The binder covers a patch of loops and strands on an MmcQ/YjbR family DNA-binding protein, where aromatic and methionine side chains lie among positively charged ones.

Target sequence: MINRNEIFAYVKEKFDSEPDYPWLKFPNYAVLRHNGNGKWYGLIMNVPRIKLGLSGEGSIDIINLKCDPGFNSLLRNEQGILPAYHMNKEHWITIVLDSLFPKEEIYNLINWSYDLTK

Starting minibinder, 68 residues: MTPEEVRREFEEALEKASGEDAEKAKEALSEVDPEILFKAYKDYKELGDPDALYFALSMAGFEDFELQ

Modelled complex:
Amino acid sequence: MINRNEIFAYVKEKFDSEPDYPWLKFPNYAVLRHNGNGKWYGLIMNVPRIKLGLSGEGSIDIINLKCDPGFNSLLRNEQGILPAYHMNKEHWITIVLDSLFPKEEIYNLINWSYDLTK
Amino acid sequence: MTPEEVRREFEEALEKASGEDAEKAKEALSEVDPEILFKAYKDYKELGDPDALYFALSMAGFEDFELQ
């Protein structure tokens, strides 16, 4: 429902934030950091669907976002929400970007992650 | 600073944080790509932020640890 370029436009407008690509080995893994303190508030990865337990071939984009542990377990019951992929599962959640999860809710979770990492 | 010096410092931090799992943490750390490890080091030491290190070790197969 959303692509990474829409997310990049959103965080640029909202936070004056741009994606960081810290790893040459993973050129399409994008880190979203605060401008001031450099803390991560998001991580966009391209991941084989089978690694996420998804049907279909090929890879799909996800975003990892920080989330309160108590709310984390509730979110994981939603369509397109998974336990955090390669991030601390207590404090992070994974959202599949090409899913039925509403775009506006993705923006709300991005805003929340940004506030939690300040 | 060299990748080896960075790895040594992280081994010390992980041993302190991991307790009995320290040897598993050290093994996973030795599998982390040097580029990834260097970025994780900067975040951990300069910002007090372990997220990049968690990512690096999780990619190498080691999870379920907390750093301060």

Every structure and binding outcome here is predicted by computation, and none is measured. Each trial makes one or more replacements in the current lead, the best binder so far, and is compared with it.

## Trial 1: position 52

Q: Binder A52, in helix 4, rests against target W40. What's the verdict on A to R at position 52?

A: Unfavourable, with much weaker predicted binding. The binder can no longer be placed reliably. A long, charged arginine probably fits poorly where a methyl group meets the tryptophan.

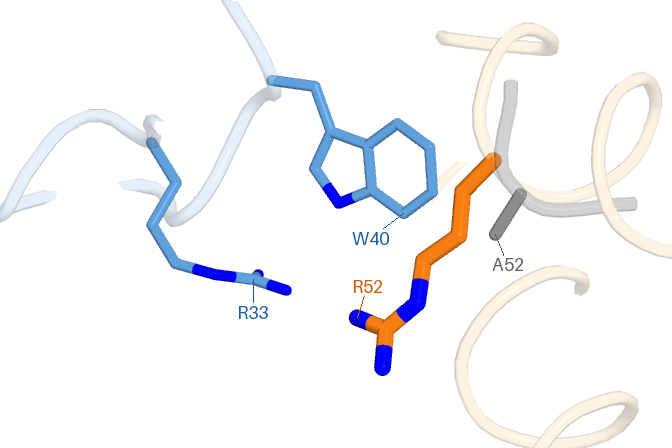
A to R at position 52, with the old side chain gray, the new one orange, and target R33 and W40 blue. Each close-up shows one of several predicted models, with close polar atoms joined by dashes; the discussion ignores those that don't recur across predictions.

## Trial 2: positions 52 and 54

Q: In helix 4, binder A52 touches target W40, and binder Y54 lies against target H86, M87 and N88. Do A to V at position 52 and Y to A at position 54 disrupt association?

A: Yes, predicted association is severely disrupted. No dependable binding arrangement emerges. Crowding by valine, loss of the tyrosine ring, or both could be responsible.

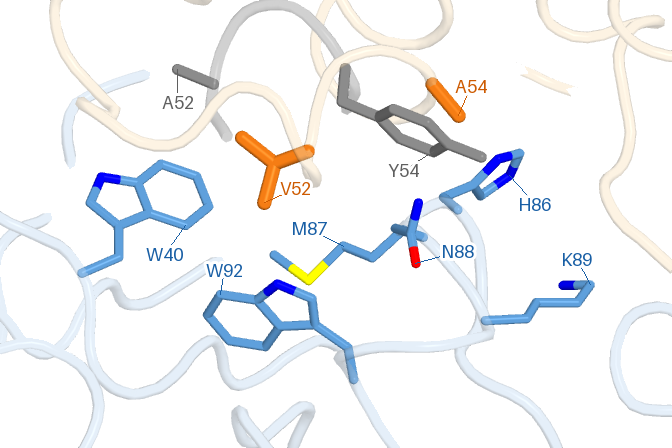
A to V at position 52 and Y to A at position 54, with target W40, H86, M87 and N88.

## Trial 3: position 43

Q: Binder D43, in helix 3, forms a salt bridge with target R33 and a hydrogen bond with target W40. Is D to L at position 43 harmful or helpful?

A: Very harmful, the prediction suggests. The binder's placement becomes uncertain, plausibly because leucine can make neither polar interaction.

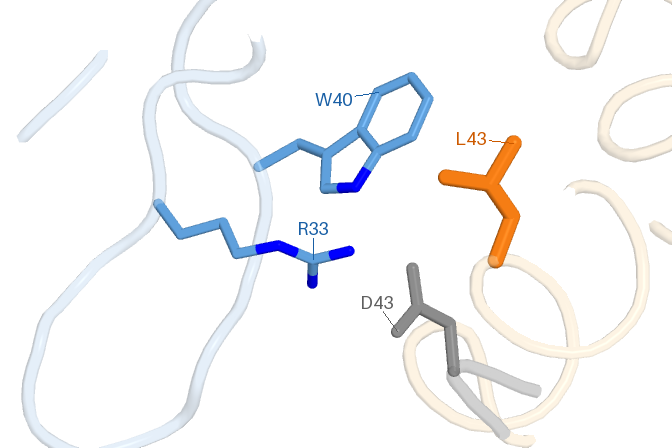
D to L at position 43, overlaid on the earlier pose, with target R33 and W40.

## Trial 4: positions 55 and 58

Q: In helix 4, binder F55 nestles among target W23, Y29, W40, L43, M45, H86 and M87, while binder S58 hydrogen-bonds to that histidine. With F to I at position 55 and S to N at position 58, does the binder become less sticky?

A: Yes, it is predicted to be far less sticky, with no clear docking position. Isoleucine may fill the aromatic pocket poorly, or asparagine may be too long for serine's hydrogen bond.

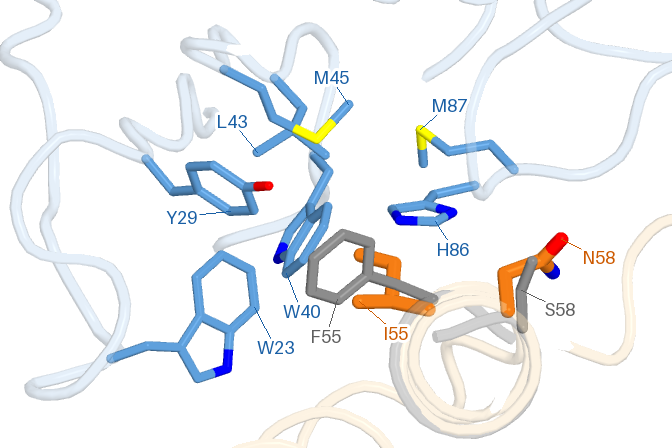
F to I at position 55 and S to N at position 58, with target W23, Y29, W40 and H86.

## Trial 5: position 36

Q: Binder I36, in helix 3, contacts target W23 and F26. What is the impact of I to E at position 36 on binding strength?

A: Predicted strength is essentially unaffected, and the replacement is not kept. Binder E36 touches target P22 and W23 and takes over the salt bridge to target R33 from binder D43. Binder D33 loses target K25, and binder K39 loses target P22. Gains and losses seem to cancel.

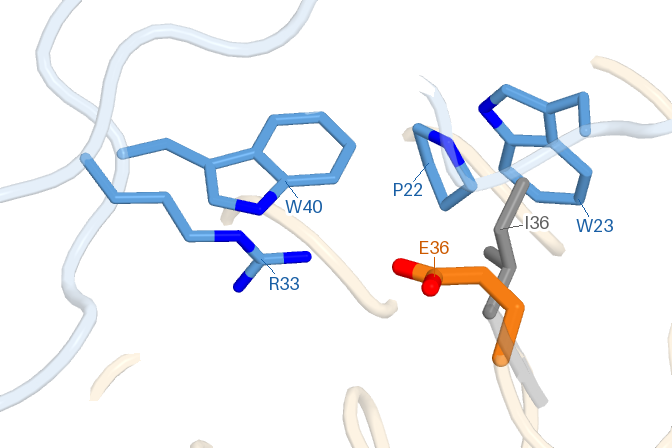
I to E at position 36, the old binder overlaid on the new pose, with target P22, W23 and R33.

## Trial 6: positions 54 and 55

Q: Binder Y54 covers target H86, M87 and N88, and binder F55 fills the neighbouring pocket. Do Y to T at position 54 and F to Y at position 55 leave binding unchanged?

A: No, predicted binding drops sharply, leaving no trustworthy complex. Threonine offers less surface, and the hydroxyl added at 55 may be costly to bury. Either could explain the drop.

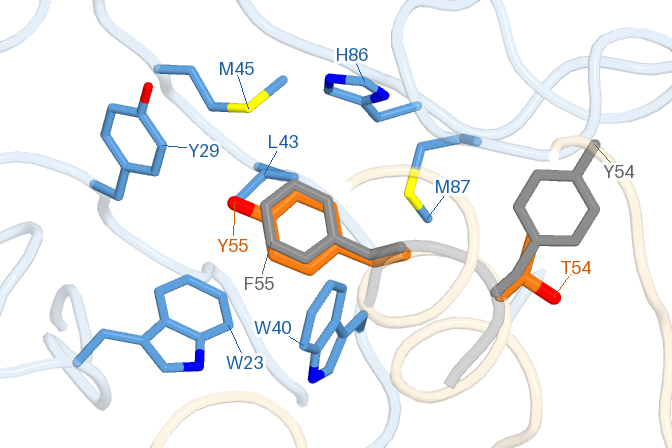
Y to T at position 54 and F to Y at position 55, with target W23, Y29, W40 and H86.

## Trial 7: position 6

Q: Binder V6, in helix 1, has no lasting contact with the target. What's the verdict on V to I at position 6?

A: Favourable: predicted binding improves greatly, and this variant becomes the current lead. Binder I6 also stays off the interface. Binder E66 gains a hydrogen bond to target H91, while binder F55 loses touch with target M87. These shifts hardly explain the gain; the larger side chain may steady the binder's fold.

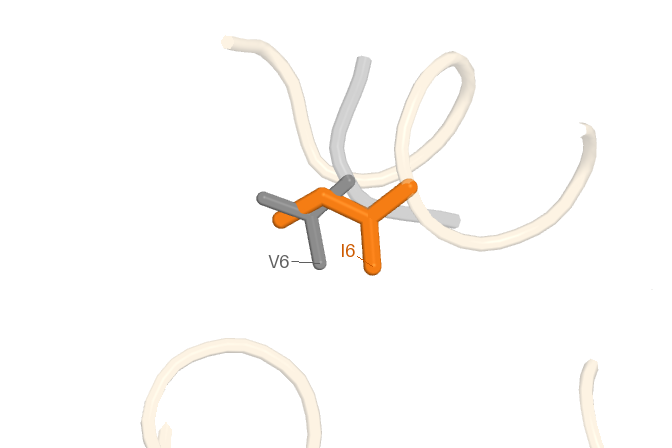
V to I at position 6, with no target residue near enough to draw.

## Trial 8: positions 47 and 51

Q: Binder L47, in helix 3, touches target G38, and binder D51, in helix 4, meets target W40, M87 and W92. Do L to E at position 47 and D to V at position 51 disrupt association?

A: Yes, modelled association is badly disrupted, and the docking is unresolved. A charge may be unwelcome at 47, or branched valine may fit helix 4 poorly.

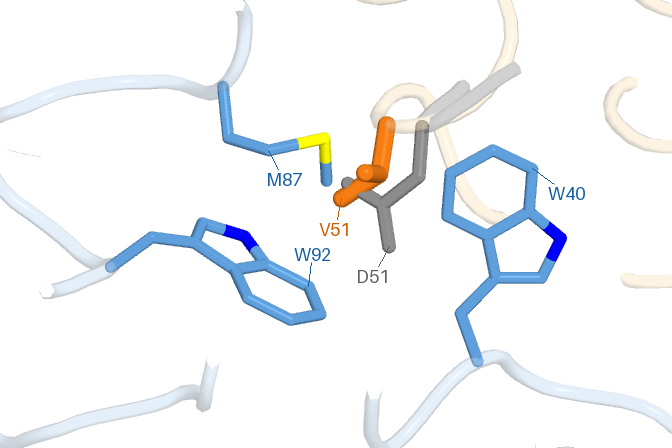
D to V at position 51, overlaid on the earlier pose, with target W40, M87 and W92.

## Trial 9: positions 52 and 63

Q: Binder A52 touches target W40, and binder E63, in a loop, forms a salt bridge with target K89. Are A to Q at position 52 and E to Q at position 63 harmful or helpful?

A: Harmful, by prediction. Binder Q52 still meets target W40, but neutral Q63 only grazes the lysine. Binder E35 also loses its hold on target W23 and L24. The missing charge or the added bulk may outweigh contacts regained with target N37 and M87.

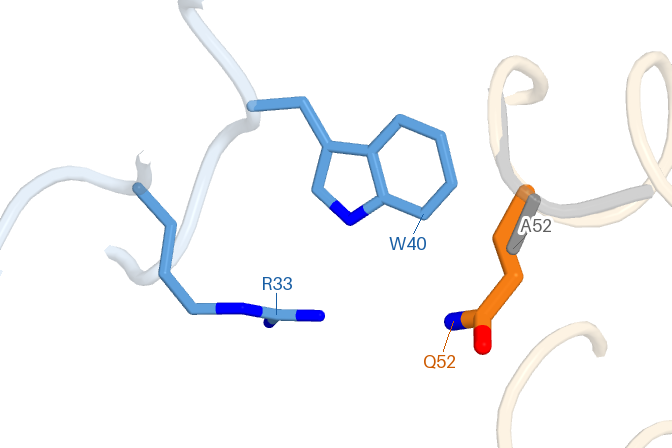
A to Q at position 52, with target R33 and W40.

## Trial 10: positions 47 and 55

Q: Binder L47 rests on target G38, and binder F55 occupies the aromatic pocket. With L to R at position 47 and F to I at position 55, does the binder become less sticky?

A: Yes, far less sticky in the prediction, which cannot place it with confidence. Losing the ring is a likely cause, though arginine might also be repelled by target R33 or K39.

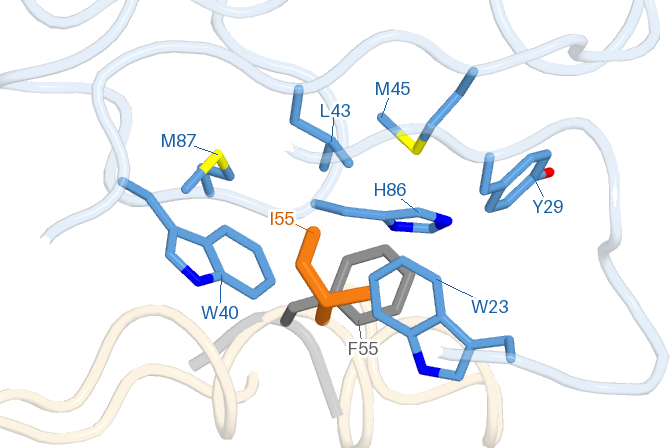
F to I at position 55, with target W23, Y29, W40 and H86.

## Trial 11: positions 55 and 66

Q: Binder F55 sits in the pocket, while binder E66, in a loop, hydrogen-bonds to target N88 and H91 near the like-charged target E90. How do F to R at position 55 and E to D at position 66 affect binding strength?

A: Computed strength decreases steeply, and no reliable complex appears. Burying arginine among nonpolar groups is probably costly, and the shorter aspartate may miss its partners.

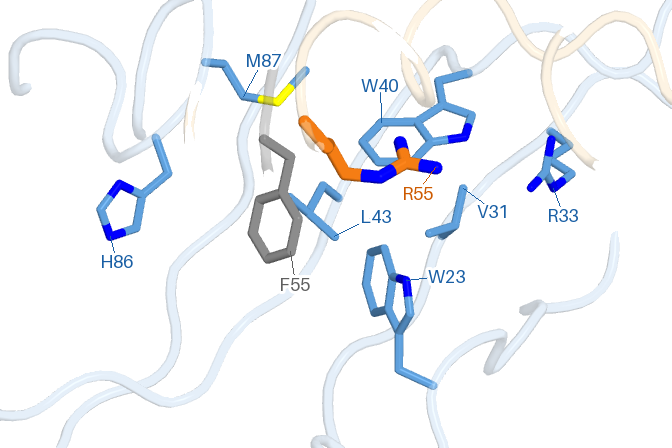
F to R at position 55, overlaid on the earlier pose, with target W23, R33, W40 and H86.

## Trial 12: positions 52 and 59

Q: In helix 4, binder A52 touches target W40, and binder M59 lies against target F26 and H86. Do A to V at position 52 and M to L at position 59 leave binding unchanged?

A: No, predicted binding goes down greatly, although both new residues keep those partners. Binder D51 leaves target W40 and bonds with target K66 and W92. Hydrogen bonds from binder D49 to the target W40 backbone and from binder E66 to target H91 disappear. Either branched side chain may nudge the interface out of alignment.

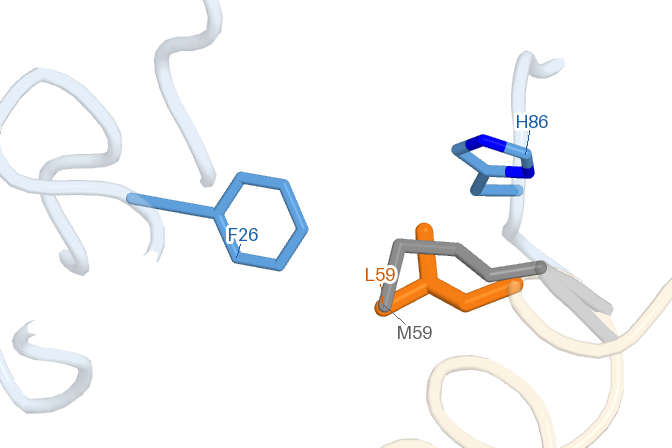
M to L at position 59, with target F26 and H86.

## Trial 13: position 59

Q: Binder M59 spans target F26 and H86. What's the verdict on M to S at position 59?

A: Unfavourable, with weaker predicted binding. Serine only brushes target H86. Binder F55 trades target M45 for F26, binder Y54 loses target H86, and binder D49 loses its hydrogen bond to target W40. Methionine's flexible length probably helps seat its neighbours.

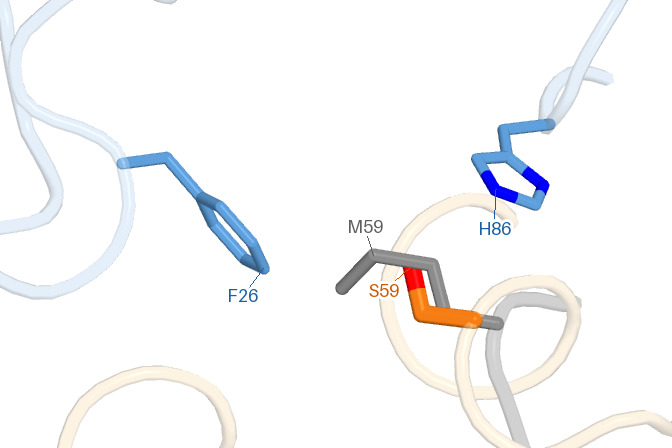
M to S at position 59, with target F26 and H86.

## Trial 14: positions 47 and 55

Q: Binder L47 meets target G38, and binder F55 contacts the pocket around target W23, Y29 and W40. Do L to M at position 47 and F to I at position 55 disrupt association?

A: Yes, predicted association is strongly disrupted, with no settled placement. Isoleucine at 55 fares badly beside three different replacements, which points to the lost ring without isolating it.

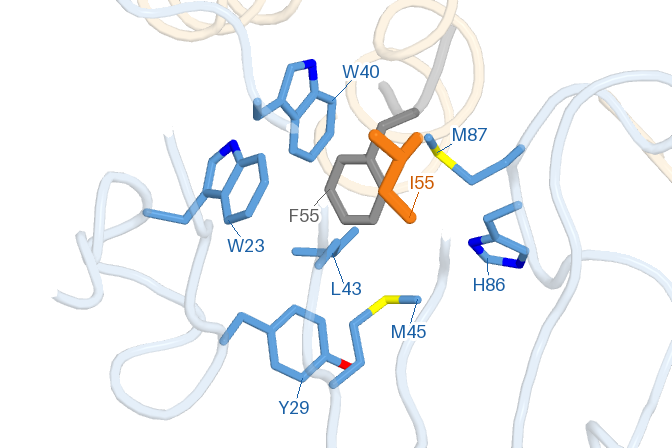
F to I at position 55, with target W23, Y29, W40 and H86.

## Trial 15: positions 63 and 66

Q: Binder E63 pairs with target K89, and binder E66 hydrogen-bonds to target N88 and H91. Is E to R at both positions 63 and 66 harmful or helpful?

A: Very harmful, as modelled. Neither arginine holds on to the target, though binder F55 regains target M87. Reversing the charges probably releases this loop from around target K89, despite the nearby acidic target E90.

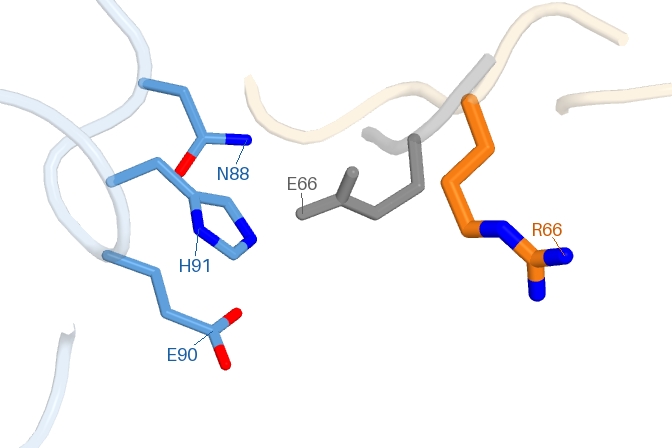
E to R at position 66, with target N88, E90 and H91.

## Trial 16: positions 3 and 18

Q: Binder P3 and S18, in helix 1, make no consistent target contact. With P to A at position 3 and S to V at position 18, does the binder become less sticky?

A: No, it is predicted to become stickier, and both replacements enter the current lead. Neither new residue engages the target, so contacts offer no explanation. One or both may stabilise helix 1.

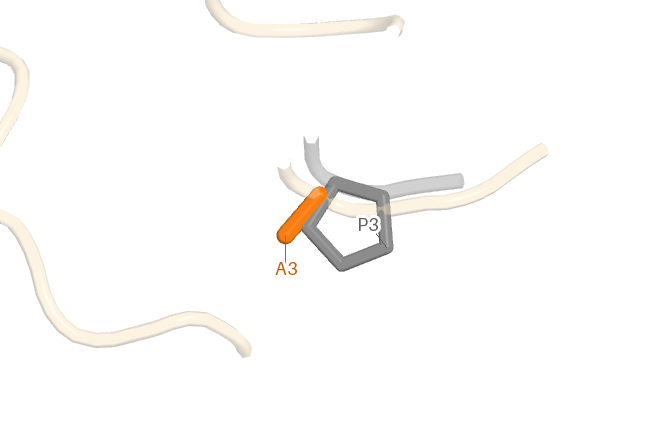
P to A at position 3, with no target residue near enough to draw.

## Trial 17: positions 62 and 64

Q: In the binder's terminal loop, F62 has no regular target partner and D64 grazes target K89. What impact do F to V at position 62 and D to E at position 64 have on binding strength?

A: Predicted strength decreases. Neither new residue keeps a target contact, and binder Y54 loses target H86, M87 and N88. The original loop may help position that tyrosine.

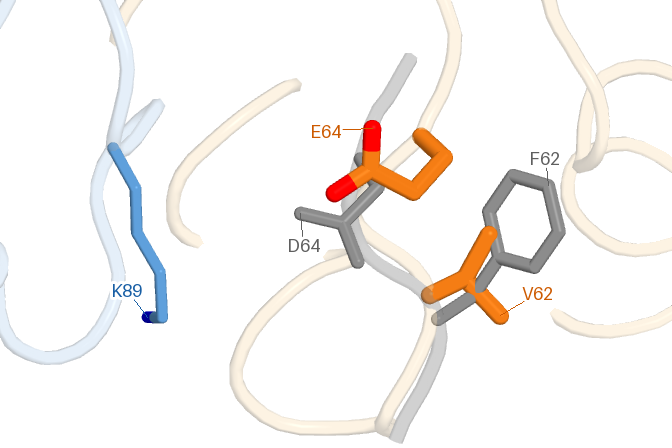
F to V at position 62 and D to E at position 64, with target K89.

## Trial 18: position 47

Q: Binder L47 leans on target G38. Does L to D at position 47 leave binding unchanged?

A: No, predicted binding falls a long way. Aspartate only skims target N37, G38 and K39. A short, charged side chain probably covers this loop poorly and is costly to remove from water.

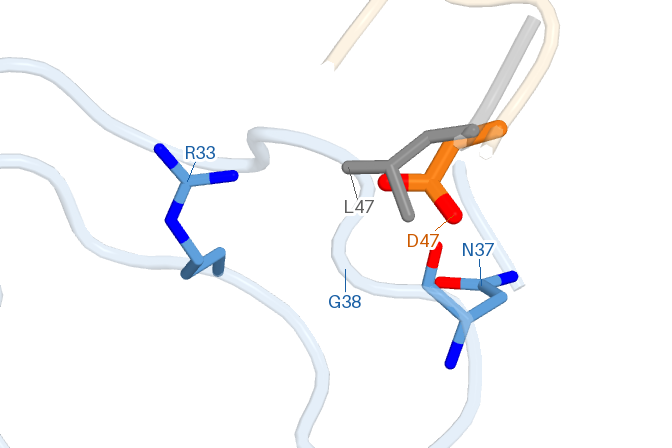
L to D at position 47, with target R33, N37 and G38.

## The resulting design

The best design comes from trial 16 and is predicted to bind far better than the start. It carries P to A at position 3, V to I at position 6 and S to V at position 18.

Final sequence: MTAEEIRREFEEALEKAVGEDAEKAKEALSEVDPEILFKAYKDYKELGDPDALYFALSMAGFEDFELQ

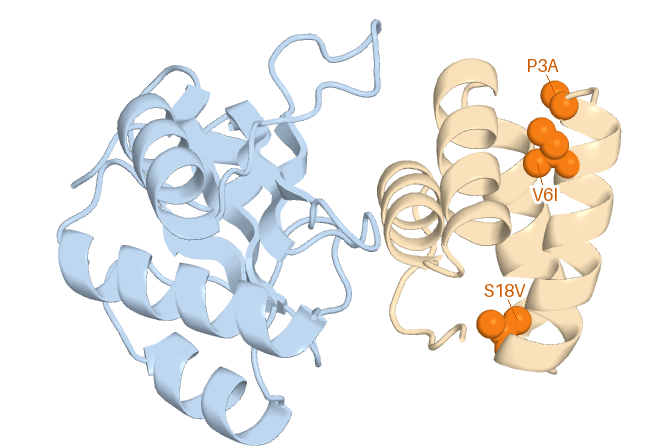
The final complex, with the target pale blue, the binder pale orange, and side chains that differ from the start as orange spheres.

## What the target wants

The predictions favor keeping the starting interface residues, with the gains coming from helix 1, away from the target. On binder helix 4, they favor phenylalanine at 55 in the aromatic pocket, tyrosine at 54 over target H86 to N88, small alanine at 52 against target W40, and flexible methionine at 59 against target F26 and H86. Binder D51 and S58 complete this face.

Around it, they favor an acid at binder position 43 for target R33, leucine at 47 against target G38, and glutamates at 63 and 66 for the target loop from N88 to H91. Single replacements support the preferences at 43, 47 and 59 and argue against arginine at 52; the rest are inferred from paired replacements.

Glutamate appears tolerated at binder position 36. The predictions weigh against replacing the rings at 54 and 55, enlarging 52, shortening 59, charging 47, or removing the negative charges that face target R33 and K89.